The binder covered a largely nonpolar surface on a DUF3299 domain-containing protein from a Saprospiraceae bacterium. Strands and loops there presented methionine, leucine and aromatic side chains, interspersed with charged residues and exposed backbone. All structures and binding effects described here were computed, and none was measured in an experiment.

Target sequence: MIFNLSVVIGINAQSKDMWTTLGLVTFRTSYNPEYMMETKIPKISGAVEKIDGTIIEVEGYIIPLTGQISQSHFMLSKFPQSTCFFCGKAGPETAMQVFMKNNQKVKITERKVKVKGTLLVNPKDASSLLYTLENAEIFEL

Starting sequence of the 70-residue minibinder: SHPSPKEKRKHFLMMLKRKAPELRDEAEELEEFLEENDDDPDEVNDERVMNFLRENAPDYAAKFILLMAQ

Predicted starting complex, target first:
Amino acid sequence: MIFNLSVVIGINAQSKDMWTTLGLVTFRTSYNPEYMMETKIPKISGAVEKIDGTIIEVEGYIIPLTGQISQSHFMLSKFPQSTCFFCGKAGPETAMQVFMKNNQKVKITERKVKVKGTLLVNPKDASSLLYTLENAEIFEL
Amino acid sequence: SHPSPKEKRKHFLMMLKRKAPELRDEAEELEEFLEENDDDPDEVNDERVMNFLRENAPDYAAKFILLMAQ
């Protein structure tokens, strides 16, 4: 007996395009003495604050942080690497670092992946990425 | 008022040479190469810096991504 199949599907719909919520940020410019230039400091929305510390699912593209073919710590990007990721269309709200559960190694791929993990939001620390997924699991699309 | 990708790469490598002086010669070689190829697209030059960091200073790779994503 299918008990309310539409409700089950509706519950899972909260994980659709998480980048829409993660994109609800604004920026201010501030001088950064480490780089000796102006950098942007993100200001997150209430919508982002509400999901801080929760388990989320995000679809994106792996950016490797080492030359190894498999990694347990990498970046996940809203945009493919072959797109001009850095040329002003991408901000800190379009990328996150990922720490795999139990340091599980993931083979680097250019294909889109889905990652599930605990979101940490770090708007105040200029030396950290705005978004981190911890205890992550990866899924094929 | 926004720094260009070229300015971001330049200032990142200046910071790297201060924080990791053991890489100064290699970073200067990269800087020279980037200058010789100044006409190449930013995504190509950004990837050159990323490949350098993956091979020589992986602890700085995420930091470069953070700077370039501003």

The binder's first helix lay against target E34 to M37, its third reached target F86 and P64, and its fourth ran from target L65 toward P92. Each variant was made from the incumbent, the best design up to that point.

The first variant was M50N/L66M/Q70L. Binder M50 had grazed target P64, L66 had rested on target S127 to L129, and Q70 had hydrogen-bonded to the backbone of target K40. Predicted binding held steady, and the incumbent stayed. N50 brushed target F85, M66 met target M75, P92 and L129, and L70 lay on target T39 and P92. New nonpolar contacts may have offset the lost hydrogen bond.

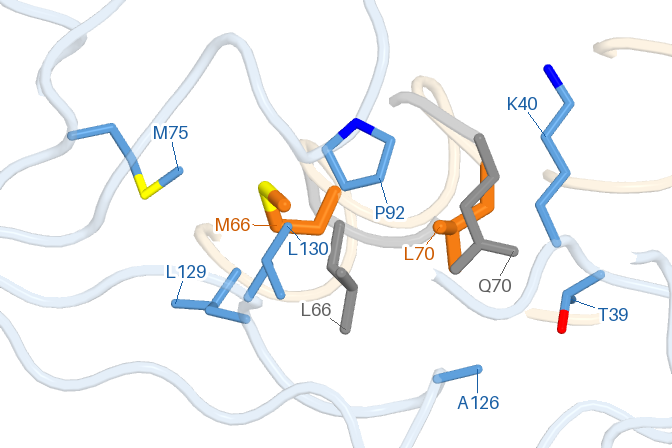
L66M and Q70L near target T39, K40, M75, P92 and L129, with old side chains gray, new ones orange and target residues blue. Throughout, dashed lines are the polar contacts of just the one model drawn; the text counts only contacts that most of the models share.

E55R reversed a charge on the third helix, where the glutamate had only skimmed target G67. It made the predicted interaction neither stronger nor weaker and was set aside. The arginine found no lasting partner, suggesting a peripheral position, although binder K19 gained a salt bridge to target E34.

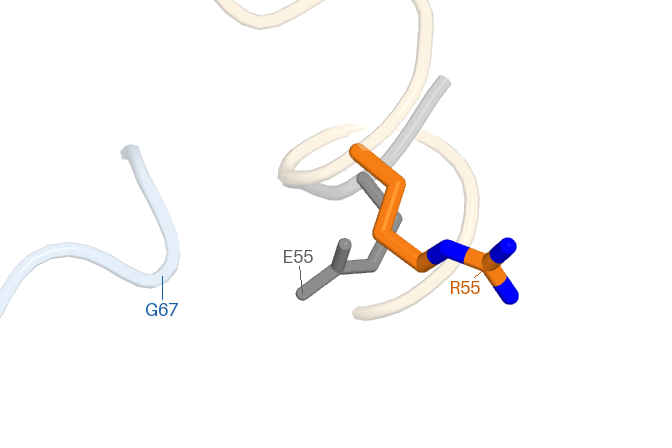
E55R beside target G67.

L66N placed an amide where leucine had lain against target S127, S128 and L129. This binder was predicted to outbind the incumbent and replaced it. The asparagine kept the contact with target L129 and hydrogen-bonded to the backbone of target S128. Exposed loop backbone offers polar partners that leucine cannot satisfy, which probably explained the gain.

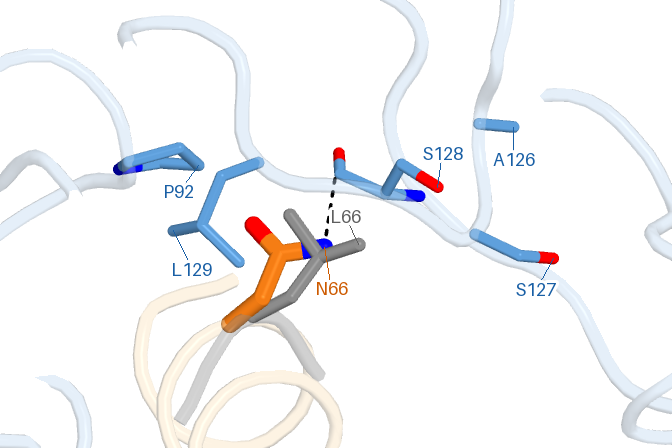
L66N beside target P92 and A126 to L129.

I65M/L67M changed the fourth helix, where I65 had touched target I63, M75 and F86, and L67 had touched target Y35 and M37. Predicted binding deteriorated sharply, and the pair was rejected. The binder could no longer be placed on the target with confidence. Flexible methionines may have filled these sites less well than branched side chains, but neither substitution could be blamed individually.

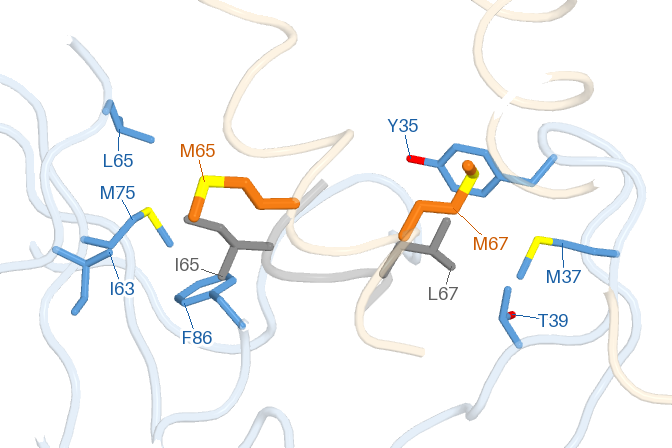
I65M and L67M with target Y35, M37, I63, M75 and F86.

A20E added a charge to a binder loop, at an alanine with no persistent target contact. Relative to the incumbent, it strengthened the predicted interaction and was carried forward. The glutamate also stayed clear of the target. Contact with target F86 shifted from binder A69 to D46, but the contacts offered no clear explanation for the gain.

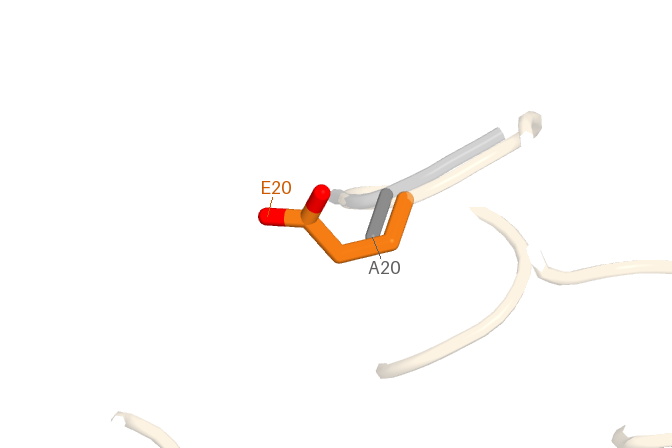
A20E, with no target residue close enough to be drawn.

A61S/A69L replaced fourth-helix alanines, the first resting on target L65 and the second on target G91 and P92. The variant was predicted to outbind the incumbent, and both substitutions were kept. S61 added a hydrogen bond to the backbone of target L65, while L69 spread across target F85, A90, G91 and P92. Binder K63 lost a hydrogen bond to the backbone of target S127. A small hydroxyl beside backbone and a larger hydrophobe on a nonpolar patch were both plausible contributors.

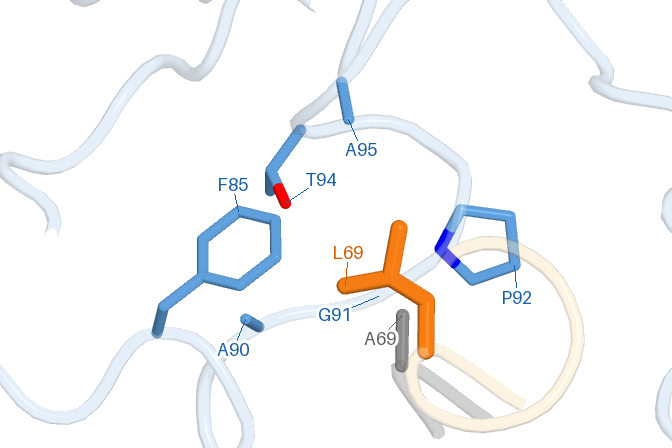
A69L against target F85, A90, G91 and P92.

R54G/K63I/N66L came next. Binder R54 had hydrogen-bonded to the backbone of target P64, K63 had formed a salt bridge with target E34, and N66 had bonded to the backbone of target A126 and S128. Computed binding fell far below the incumbent's, and the variant was dropped. G54 scarcely reached target L65 and T66, binder I63 only brushed target Y35, and L66 returned to resting on target S127 to L129. The combined loss of polar links was the likely cause, and glycine may also have loosened the third helix.

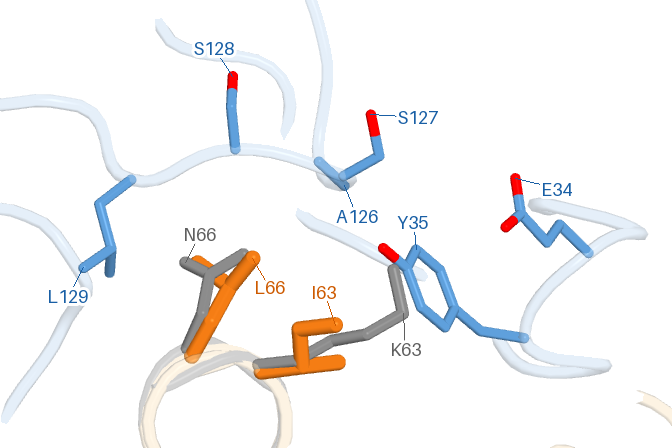
N66L and K63I near target E34, Y35 and A126 to L129.

In H11R/E43P/D46T, the histidine had hydrogen-bonded to the backbone of target Y35 and touched target M36 and M37. Binder E43 had grazed target C84, and D46 had lain on target F86. The modelled interaction became stronger, making this the new incumbent. R11 lay along target Y35 and M37 without the hydrogen bond, P43 met target F86 and C87, and T46 stayed on F86. Binder M50 also reached that ring, and Q70 gained a backbone hydrogen bond with target K40. Removing carboxylates from around an aromatic ring may have helped, although no substitution was isolated.

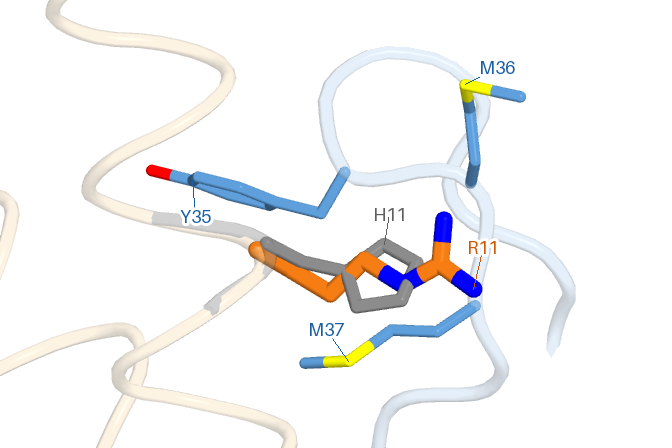
H11R beside target Y35, M36 and M37.

M15F/L69A altered a methionine lying on target E34 and Y35 and the leucine spanning target F85 and A90 to P92. This binder was predicted to underperform the incumbent and was not kept. F15 retained the methionine's partners, but A69 reached only target G91 and P92, and binder K19 lost its salt bridge to target E34. Reduced nonpolar coverage was a plausible cause, though the phenylalanine may have shared responsibility.

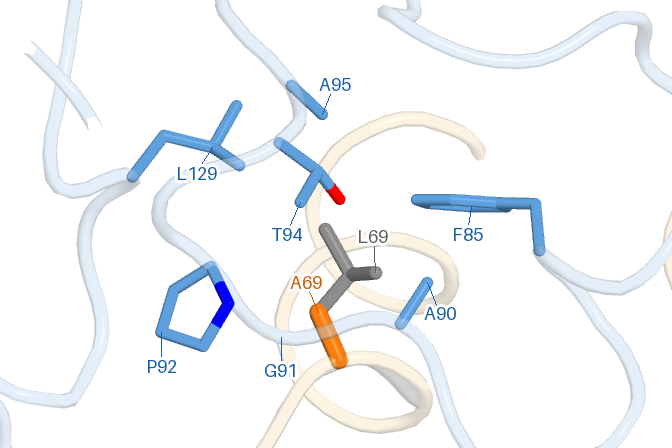
L69A near target F85, A90, G91 and P92.

S61F put a ring in place of the serine that touched target L65 and bonded to its backbone. Predicted binding worsened greatly, so serine remained. The phenylalanine contacted target I63, L65 and M75, but the hydrogen bond vanished, and binder P43, P58 and A62 lost their contacts with target F86, T66 and L65, respectively. A site that had accommodated alanine and serine apparently could not take a ring without disturbing the surrounding fit.

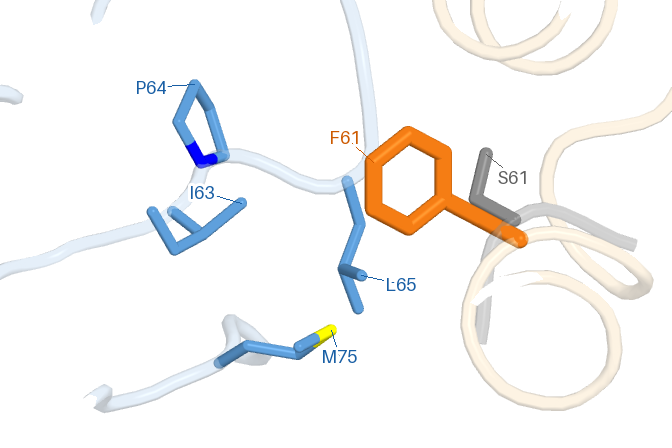
S61F among target I63, P64, L65 and M75.

A62F enlarged the neighboring alanine, which also rested on target L65. Relative to the incumbent, it weakened the predicted interaction and was rejected. The ring gained no partner beyond target L65, suggesting added bulk where the helix already lay close.

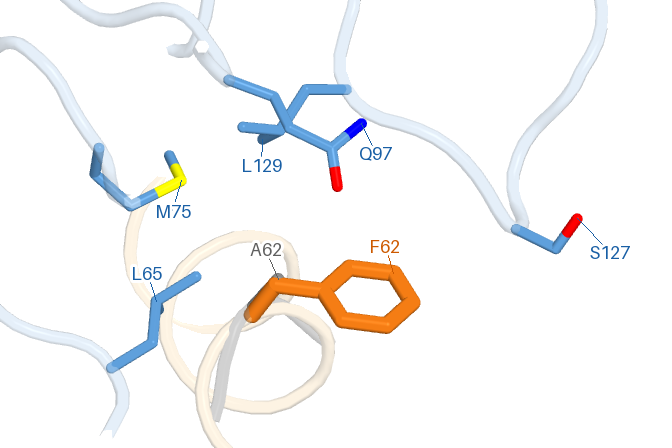
A62F near target L65, M75, Q97, S127 and L129.

F12E/L67Y changed residues that both touched target Y35, with L67 also meeting target M37. The variant was expected to bind less well than the incumbent and was discarded. Y67 kept the leucine's partners, but E12 made no stable contact, and binder R11 also left target Y35. Binder H2 and P3 lost target K40 and E38. Uncovering the target tyrosine probably cost something, though the effect of Y67 could not be separated.

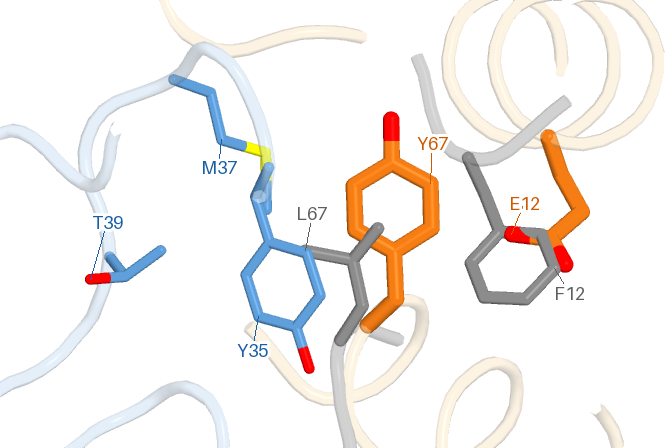
L67Y and F12E near target Y35, M37 and T39.

A27V fell in the second helix, at an alanine without a regular target partner. Computed binding was essentially unchanged, and alanine was retained. The valine likewise made no lasting contact, consistent with a position away from the interface.

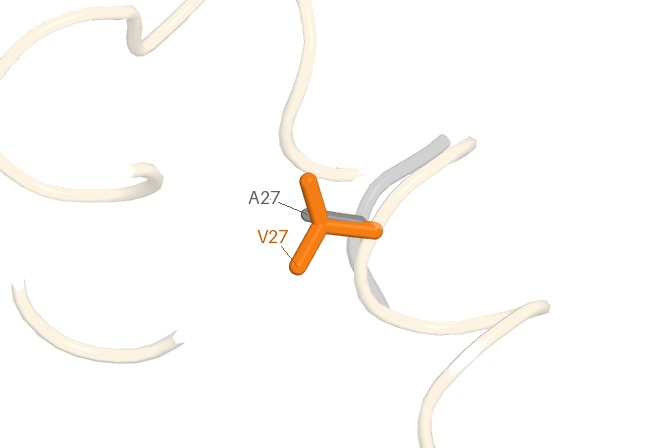
A27V, with no target residue near enough to be shown.

In R18K/M50Y/L67V, binder R18 had bonded to the backbone of target E34, M50 had touched target F86, and L67 had met target Y35 and M37. The predicted interaction grew weaker, and the incumbent stood. Y50 contacted target I63 and F86 and bonded to the backbone of target P64, while V67 kept the leucine's partners. However, K18 lost its hold, and binder R11 traded its packing on target Y35 and M37 for a bond to the backbone of target M36. Losses along the first helix may have outweighed what the tyrosine added.

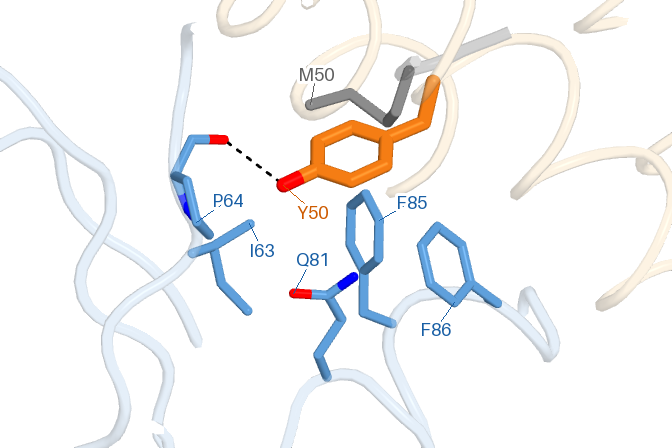
M50Y near target I63, P64, Q81, F85 and F86.

K63H replaced the lysine that formed a salt bridge with target E34. This binder was predicted to fall short of the incumbent, so lysine stayed. Histidine only grazed target Y35 and S127. Being shorter and mostly uncharged, it probably could not replace the ion pair, which had also been absent with isoleucine here.

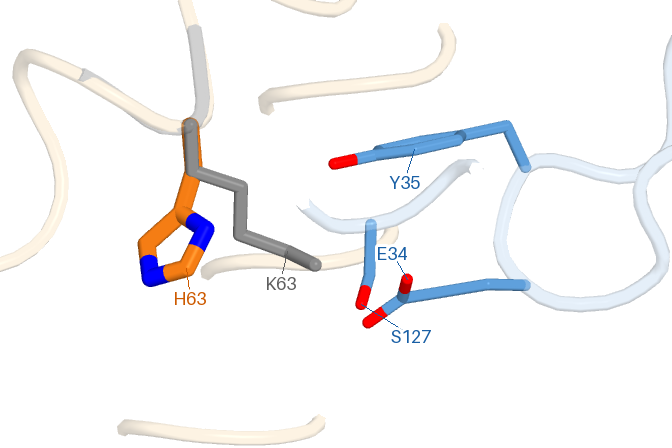
K63H near target E34, Y35 and S127.

L69E introduced a carboxylate where leucine had covered target F85, A90, G91 and P92. Modelled binding declined, and the substitution was rejected. Like alanine before it, glutamate reached only target G91 and P92. The patch appeared to favor a sizeable hydrophobe and offered no evident partner for a charge.

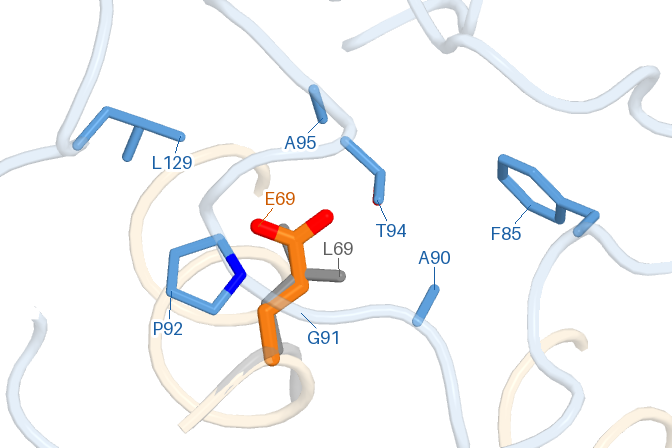
L69E near target F85, A90, G91 and P92.

P43V exchanged the proline lying on target F86 and C87. The predicted interaction was about as strong as the incumbent's, and proline was kept. Valine made only glancing contact with target Q81, T83 and F86, suggesting that the proline's closer packing was dispensable.

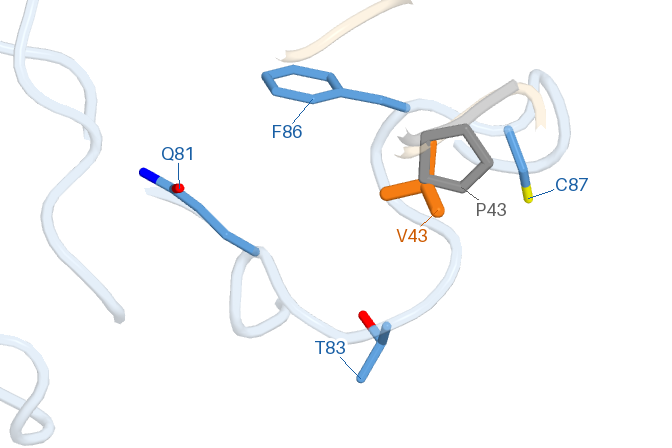
P43V near target Q81, T83, F86 and C87.

H2S shortened a residue near the binder's N terminus that had leaned on target K40. The variant was predicted to match the incumbent and was not adopted. Serine held no consistent contact, so this edge interaction probably contributed little.

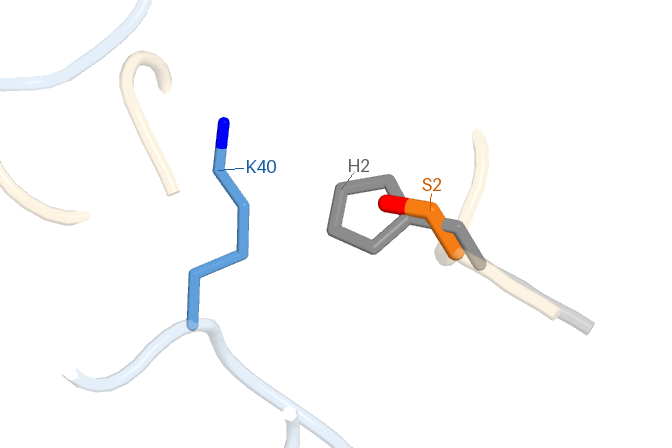
H2S beside target K40.

T46S/E55K changed a threonine on target F86 and a glutamate with no steady partner. Predicted binding stayed level, leaving the incumbent in place. S46 still touched target F86, binder M68 joined it there, and K55 remained unengaged. Either small hydroxyl residue seemed acceptable beside the ring, and position 55 again appeared indifferent to charge.

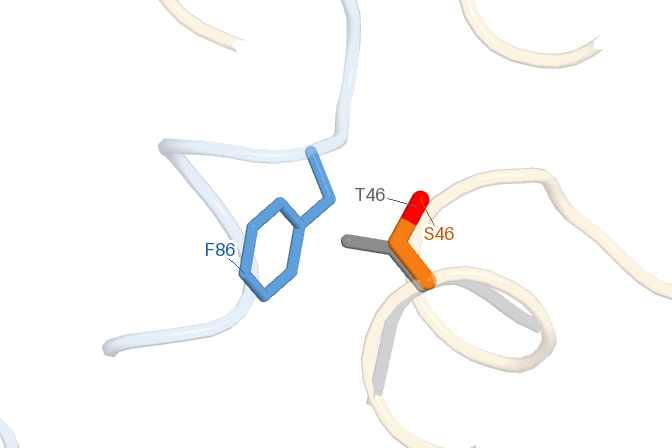
T46S beside target F86.

The best design overall carried H11R/A20E/E43P/D46T/A61S/N-terminal residues unchanged/L66N/A69L, and was predicted to bind far better than the starting design, with a confidently modelled interface.

Final sequence: SHPSPKEKRKRFLMMLKRKEPELRDEAEELEEFLEENDDDPDPVNTERVMNFLRENAPDYSAKFINLMLQ

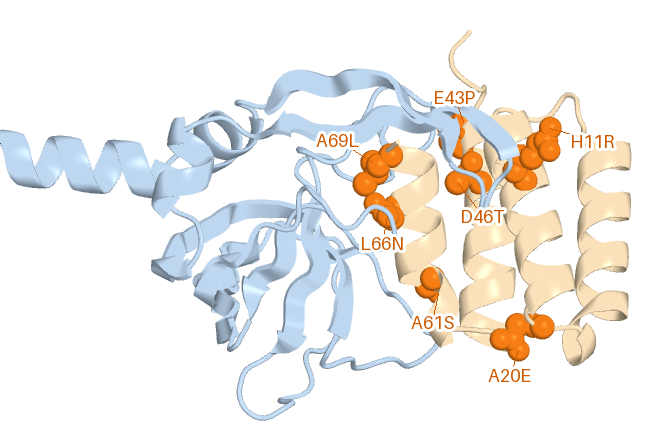
The whole final complex, with the target pale blue, the binder pale orange and side chains that differ from the start shown as orange spheres.

The predictions favored a binder whose fourth helix matched the target closely in size and polarity. That meant small residues at binder positions 61 and 62 against target L65, asparagine at 66 to engage the backbone of target A126 and S128, lysine at 63 opposite target E34, and leucine at 69 over target F85 and A90 to P92. They disfavored phenylalanine at 61 or 62, histidine at 63 and glutamate at 69.

On weaker evidence from combined substitutions, the predictions favored keeping the branched hydrophobes I65 and L67, F12 against target Y35, and R18 and R54 as donors to target backbone. They also leaned toward compact, uncharged residues at binder positions 43 and 46 around target F86. Glutamate at binder position 20 was favored for reasons the contacts did not reveal, while positions 2, 27 and 55 tolerated the changes tried. Extra contacts did not by themselves improve predicted binding, particularly when they came at the expense of existing hydrogen bonds or packing.